User: The target is a Nudix hydrolase domain-containing protein from Bacilli.

Target sequence: MSRTIPVELTNMIMIENSTTKEVLVEDRKNPSWPGVTFPGGHIETNETIVASVIREAYEETGLTVINPTLVGIKEWPIQDGARYIVMLFKATNYQGEIHSGREGEIFWTTRDALKNMQTPETFMEMLPVFDTLEISELALSASIEGRRQTTWL

Starting minibinder: EYTEYEKRKKGDKEVEVNLPRTKSGRLLFWLKVKLGKDEFYNWALLDKDATEEEIEKVYEKARKEVKEFFKKHGVDDDDLFRRR

Predicted complex (target, then binder):
Amino acid sequence: MSRTIPVELTNMIMIENSTTKEVLVEDRKNPSWPGVTFPGGHIETNETIVASVIREAYEETGLTVINPTLVGIKEWPIQDGARYIVMLFKATNYQGEIHSGREGEIFWTTRDALKNMQTPETFMEMLPVFDTLEISELALSASIEGRRQTTWL
Amino acid sequence: EYTEYEKRKKGDKEVEVNLPRTKSGRLLFWLKVKLGKDEFYNWALLDKDATEEEIEKVYEKARKEVKEFFKKHGVDDDDLFRRR
């Protein structure tokens, strides 16, 4: 029997201006997952996890992040015993100028403003993972009738 | 472990409260409020030895926030936030 399980492996990064405490968000124009979110994407076969975060941040925002820190994960079961895992990163050091891409507008905002924006399901539940060392995981249960329970670990 | 979880709904209004413990035993207070597509979220972290009085203070603050959110949108909270 194999000791492996299938995983869909992705990243997401909170980029924070250390002076203003604003965070960089993307308002996606045309996805099945609409709303304001943080930059991120899939981890490619031949790159390290940190390299994938730096690449995705640059591709989506124009910023070259420096020394992003893994702050936790978000994860849930998917079909056939597989898991979906989002590697959650934070960075306060970066270079370059922001540029909106074809996927959506990139802008700085505050956490207070985020509380009143449209965001994808379970996006806001990740904020404690980004903002306290006391929490390193957001776990979602298996879907039952289209619903998932959240657990902070 | 969770110490308390409640979700109350009436029409397009919803209020959800979770009070799980972190790995170090601290209490995470989580509040999610919905009115149709409009949402409001807040959370707070309390000490592991937080007293019942300190927890009640967090609930009282949350009750005011829920009332304010609904009032901002011109509607009544329908007493959807109650500690049981």
């Amino acid at each position: 029997m194999s000791r492996t399980i299938p995983v869909e492996l992705t990243n997401m990064i909170m980029i924070e201006n250390s002076t203003t405490k604003e965070v960089l968000v993307e308002d996606r124009k045309n996805p099945s997952w609409p709303g304001v979110t943080f930059p991120g994407g899939h981890i490619e076969t031949n790159e390290t996890i940190v390299a994938s975060v730096i690449r995705e941040a640059y591709e989506e925002t124009g910023l070259t992040v420096i020394n992003p820190t893994l702050v936790g994960i978000k994860e849930w079961p998917i079909q056939d015993g597989a898991r979906y895992i989002v590697m959650l990163f934070k960075a306060t050091n970066y270079q370059g100028e922001i540029h909106s891409g074809r996927e959506g507008e990139i802008f700085w905002t505050t956490r207070d403003a985020l509380k009143n924006m449209q965001t994808p399901e379970t996006f806001m539940e990740m904020l404690p993972v980004f903002d306290t060392l006391e929490i390193s995981e957001l776990a979602l249960s298996a879907s039952i009738e289209g619903r998932r329970q959240t657990t902070w670990l | 472990e969770y110490t308390e979880y409640e979700k109350r709904k009436k029409g397009d209004k919803e209020v959800e409260v979770n009070l799980p413990r972190t790995k170090s035993g601290r209490l995470l207070f989580w509040l999610k409020v919905k009115l149709g597509k409009d949402e409001f979220y807040n959370w707070a972290l309390l000490d592991k030895d937080a007293t019942e009085e300190e927890i009640e203070k967090v609930y009282e603050k949350a009750r005011k926030e829920v009332k304010e959110f609904f009032k901002k949108h011109g509607v009544d909270d329908d007493d959807l936030f109650r500690r049981r």

Reply: All structures here are computed, as is every verdict on whether a change strengthens, weakens or preserves binding; none is measured.

User: What happens with S24D, R26K and Y41W in the binder?

Reply: This mutant scores below the starting design, which remains the parent. Loop residue S24 hydrogen-bonds to the target's E134 (residues numbered above 100 are all the target's). D24 instead puts a negative charge beside that glutamate, and the binder's T22 loses its bond to it too. K26 keeps the contact with E134, while W41 reaches beyond M124 to K115 and L127. Repulsion is a plausible cause, though no change is isolated.

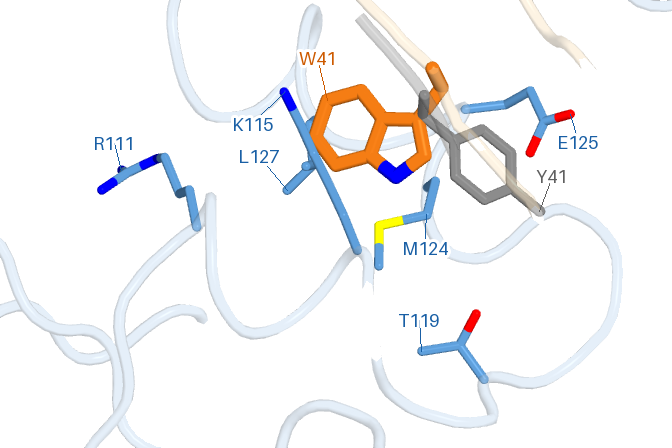
Y41W near target K115, M124 and L127, with the old side chain gray, the new one orange and target residues blue. In every panel, a dashed line is a polar contact in that particular model; the description keeps to bonds found in a majority of the models.

User: And R21H with S24N?

Reply: Predicted affinity is about the same, so the parent stays. The neutral amide of N24 preserves the hydrogen bond to E134. On strand 2, R21 only grazes W152, so little seems lost when H21 makes no lasting contact.

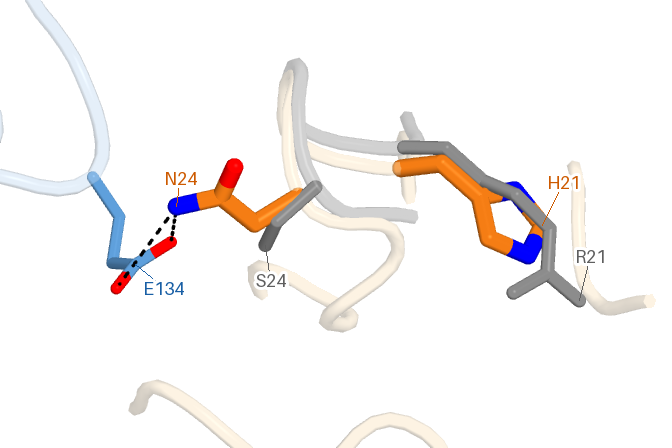
S24N and R21H, with target E134.

User: What about L28F and F40A?

Reply: The mutant scores level with the parent and is not kept. On strand 3, F28 adds P128 to leucine's nonpolar contacts with I135 and W152. On strand 4, A40 gives up phenylalanine's contact with K115, and the binder's N42 loses its hydrogen bond there. Gain and loss may cancel.

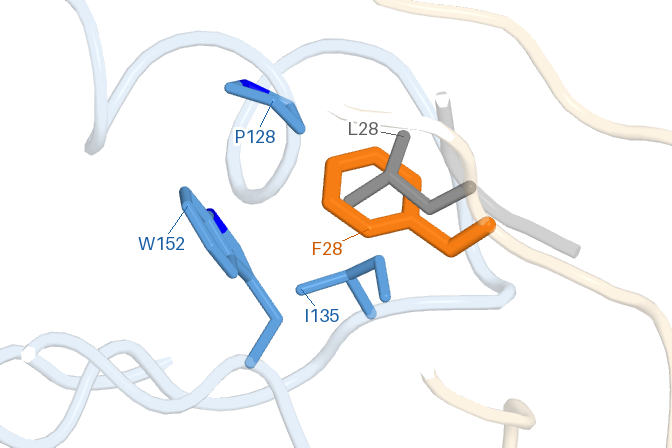
L28F beside target P128, I135 and W152.

User: How does R26K do alone?

Reply: It is expected to enhance affinity, and becomes the parent. Both positive side chains lie against E134 from strand 3. The binder's N42 gains contact with K115, but Y2 and K23 lose hydrogen bonds to the target, so the contacts offer no clear explanation.

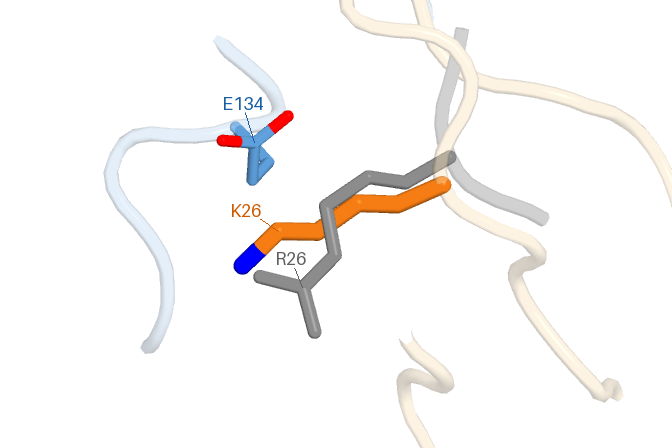
R26K next to target E134.

User: What do N18Q and Y41S do?

Reply: The modelled interface improves greatly, and both are carried forward. On strand 2, N18 hardly reaches W152, whereas the longer Q18 rests against it and hydrogen-bonds to T150. On strand 4, S41 trades tyrosine's contact with M124 for a backbone-to-backbone hydrogen bond with K115. A smaller side chain may let the strand settle closer, but the credit cannot be divided.

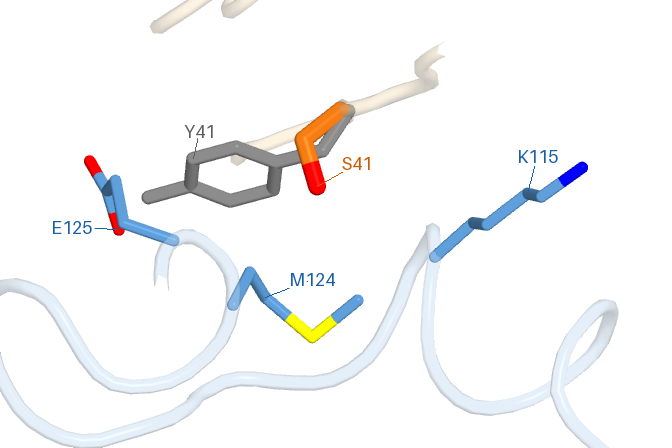
Y41S with target K115, M124 and E125.

User: What about N42D, further along strand 4?

Reply: Predicted binding holds steady, and the parent is retained. A salt bridge to K115 replaces the hydrogen bond. Any benefit may be offset as the binder's K34 and K61 come near the positive R147 and K115, respectively.

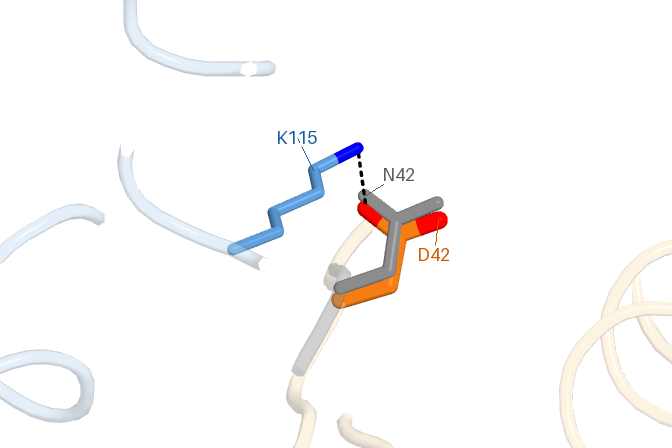
N42D beside target K115.

User: And K23R, in the loop?

Reply: It scores about the same and is not adopted. K23 merely brushes E134 and S136, while arginine hydrogen-bonds to S136. That bond apparently adds little.

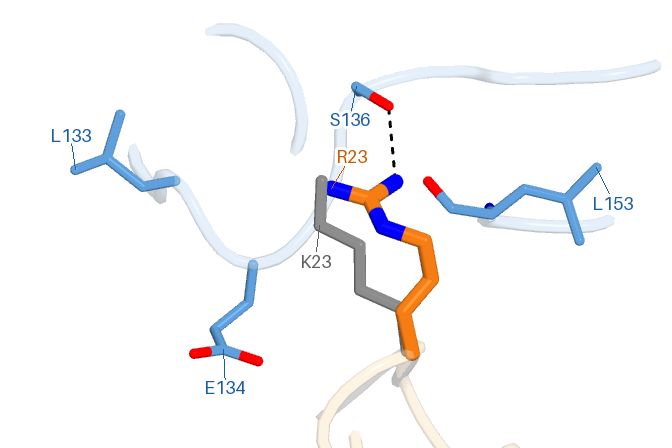
K23R near target E134, S136 and L153.

User: How do K9W and S41Q fare?

Reply: Predicted affinity is lower, so both are dropped. W9 removes a positive charge on strand 1 near R147 but finds no steady contact. Q41 touches M124 and loses the backbone bond to K115, which may be the cost.

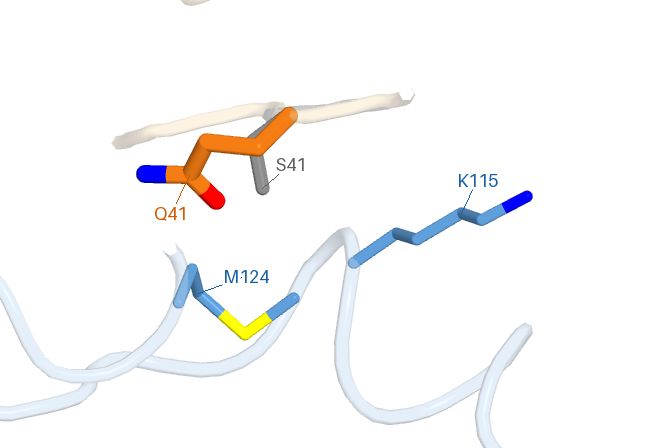
S41Q with target K115 and M124.

User: What does L45P do?

Reply: The modelled interface deteriorates sharply, and the parent stands. L45 leans on E134 from strand 4, and proline loses that contact. The binder's T22 also lets go of E134, and W43 of T132. Proline lacks a backbone NH and fits strands poorly, so it probably distorts this whole patch.

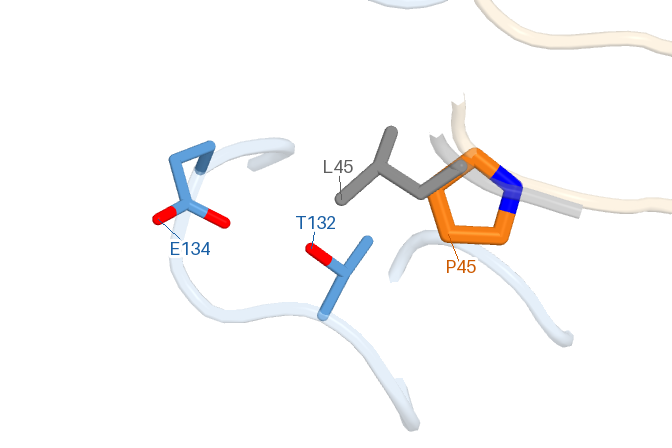
L45P near target T132 and E134.

User: What about T22K, K32Y and F69H?

Reply: This mutant is far less likely to bind, by the model, and is discarded. In the parent, T22 hydrogen-bonds to E134 and touches I135, K32 forms a salt bridge with E125, and helix residue F69 has no steady target contact. The mutant cannot be placed reliably on the target, so its contacts are unknown.

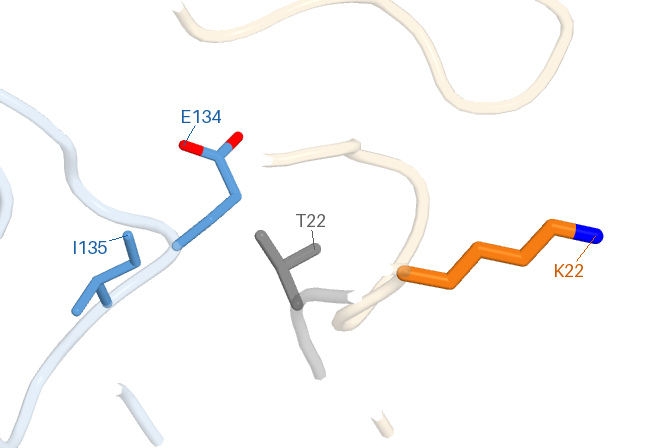
T22K with target E134 and I135.

User: And K9L, K32D and F40Y?

Reply: Together they are expected to reduce affinity and are not kept. L9 makes no lasting contact, and Y40 meets K115 as phenylalanine does. D32 loses the salt bridge, and an acid is a poor match for E125. The binder's Q18 bond to T150 and its K34 salt bridge to E121 also disappear.

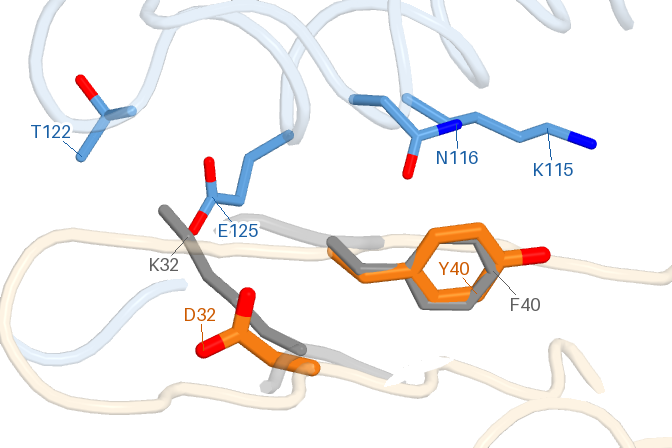
F40Y and K32D with target K115, N116, T122 and E125.

User: What happens with K32I, E39A and F40K?

Reply: The mutant scores far below the parent, which stays. Uncharged I32 cannot form the E125 salt bridge. E39 only skims the target around K115 to T119, and A39 reaches even less. K40 swaps a ring lying against K115 for a like charge that scarcely meets it. The losses may compound.

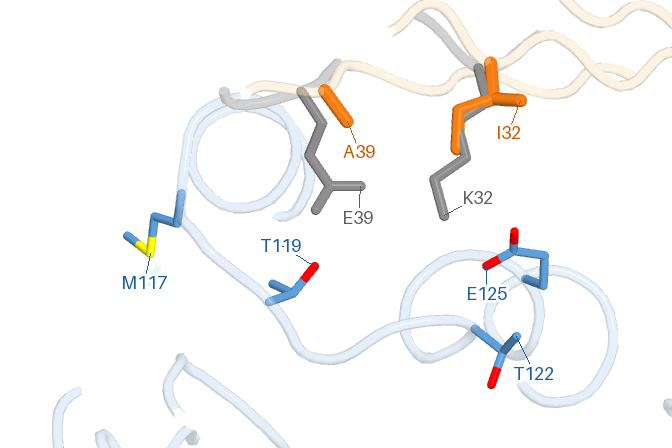
K32I and E39A with target M117, T119, T122 and E125.

User: How about W30F, S41Y and V58A?

Reply: The modelled interface deteriorates, so none is kept. On strand 3, the smaller F30 still touches M124, E125 and W152. Y41 keeps the backbone bond to K115 and adds M124, while helix position 58 has no steady target contact either way. The binder's K32 sits less snugly against E125, but the contacts single out no cause.

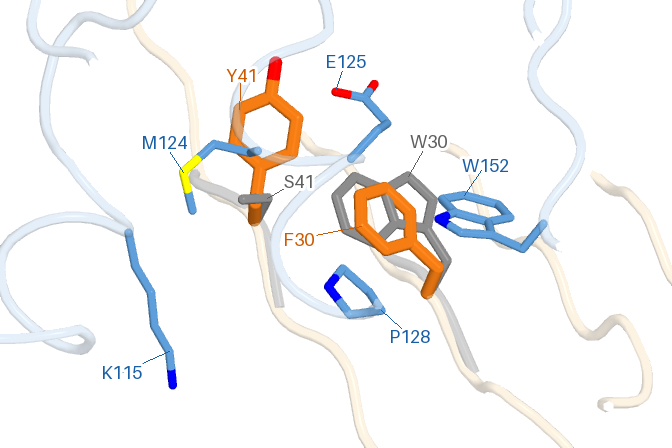
W30F and S41Y with target K115, M124, E125 and W152.

User: And K32Y by itself?

Reply: Predicted affinity drops, and lysine stays. Tyrosine loses the salt bridge to E125 without finding another partner, and the binder's K34 loses its bridge to E121. This suggests that the acidic patch needs a positive charge from strand 3.

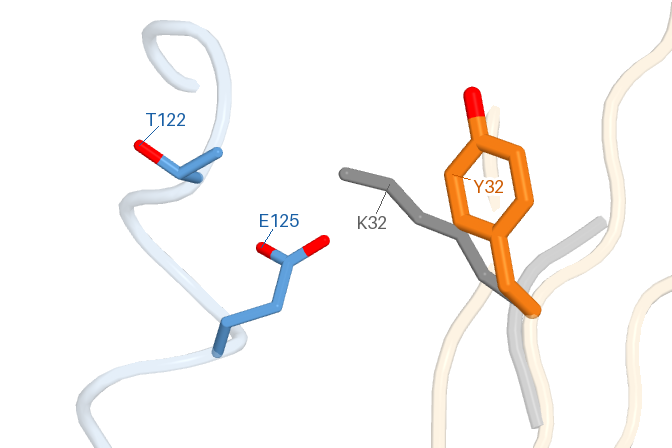
K32Y near target T122 and E125.

User: What does Q18P do?

Reply: By the model, it is much less likely to bind, so the parent is unchanged. Proline loses glutamine's hydrogen bond to T150 and its contact with W152, and may also disturb strand 2.

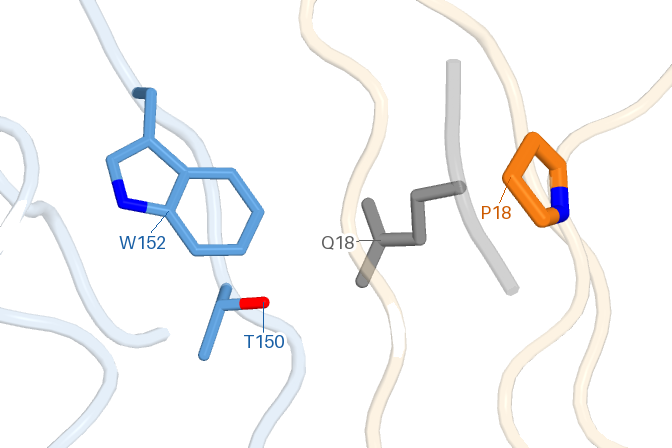
Q18P with target T150 and W152.

User: What about K26H with F40I?

Reply: The pair scores below the parent and is set aside. H26 still meets E134 but is mostly uncharged, and branched I40 hardly reaches K115. Either could be responsible, though the earlier tolerance of alanine at 40 argues against blaming that lost contact alone.

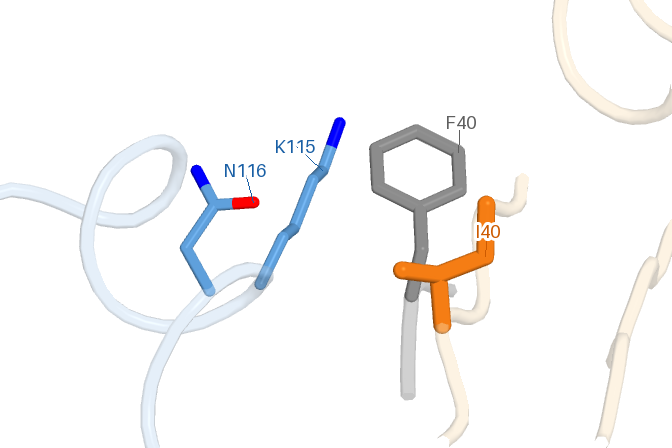
F40I beside target K115 and N116.

User: And F40Y alone?

Reply: Predicted affinity is essentially unchanged, so the parent keeps F40. Either ring lies against K115, and the hydroxyl seems to add little.

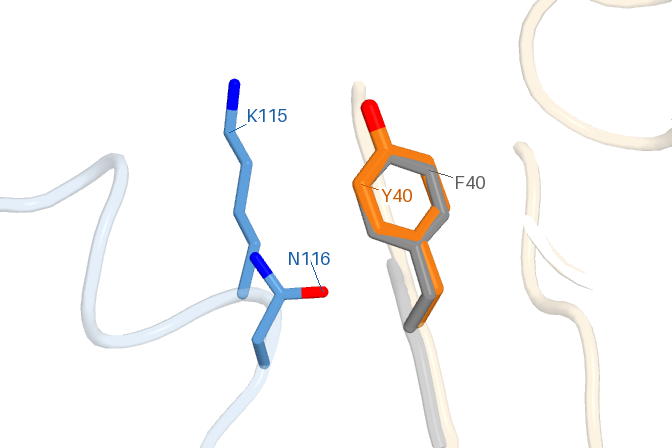
F40Y beside target K115 and N116.

User: How does E39L fare?

Reply: The modelled interface is neither better nor worse, and the change is not retained. Like glutamate, leucine only skirts the target between K115 and T119, so this position appears peripheral.

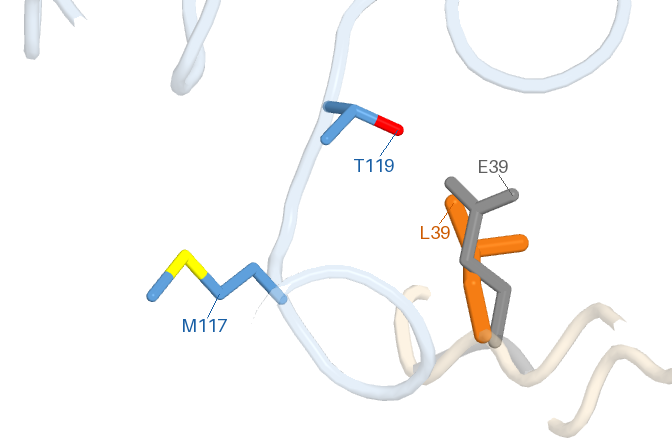
E39L near target M117 and T119.

User: What about K7R, P20Q and F40Y?

Reply: They are expected to enhance affinity, and this mutant becomes the parent. P20 only grazes W152, whereas Q20 rests against it and hydrogen-bonds to the backbone of T150 and W152. On strand 1, R7 contacts R147 despite their like charges, and Y40 touches N116 as well as K115. The binder's Y2 also regains a bond to the T150 backbone. Since F40Y alone is neutral, Q20 is a plausible source of the gain, though it is not isolated.

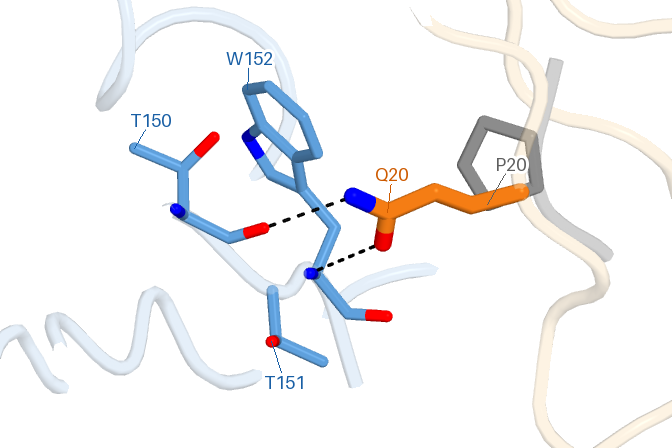
P20Q with target T150, T151 and W152.

User: Which design is best overall?

Reply: That last mutant, which carries K7R, N18Q, P20Q, R26K, F40Y and Y41S. It scores far above the start, with a confidently predicted interface.

Its sequence: EYTEYERRKKGDKEVEVQLQRTKSGKLLFWLKVKLGKDEYSNWALLDKDATEEEIEKVYEKARKEVKEFFKKHGVDDDDLFRRR

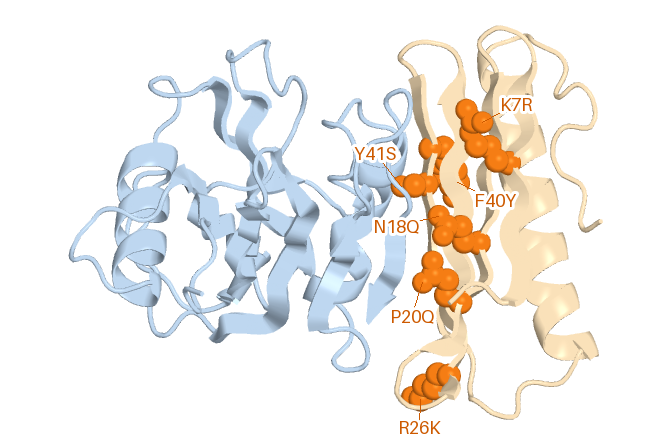
The final complex, with the target pale blue, the binder pale orange and side chains that differ from the start as orange spheres.

User: What does this target want from a binder?

Reply: The predictions favor glutamines at binder positions 18 and 20, hydrogen-bonding to the target's strand around T150 and W152. They favor a positive K32 facing E125, with K34 pairing with E121. Around E134, they favor neutral hydrogen-bonding side chains at 22 and 24, lysine at 26 and leucine at 45.

L28, W30 and W43 cover the largely nonpolar surface of M124, L127, P128, I135 and W152, although none is tested alone. Near K115, the best design has an aromatic ring at 40, a small serine at 41 and asparagine at 42, where aspartate also serves. Positions 23 and 39 look tolerant.

The predictions argue against proline at 18 or 45 and against losing the positive charge at 32. An acid at 24 and larger side chains at 41 also look unfavorable, though that evidence comes only from combined changes.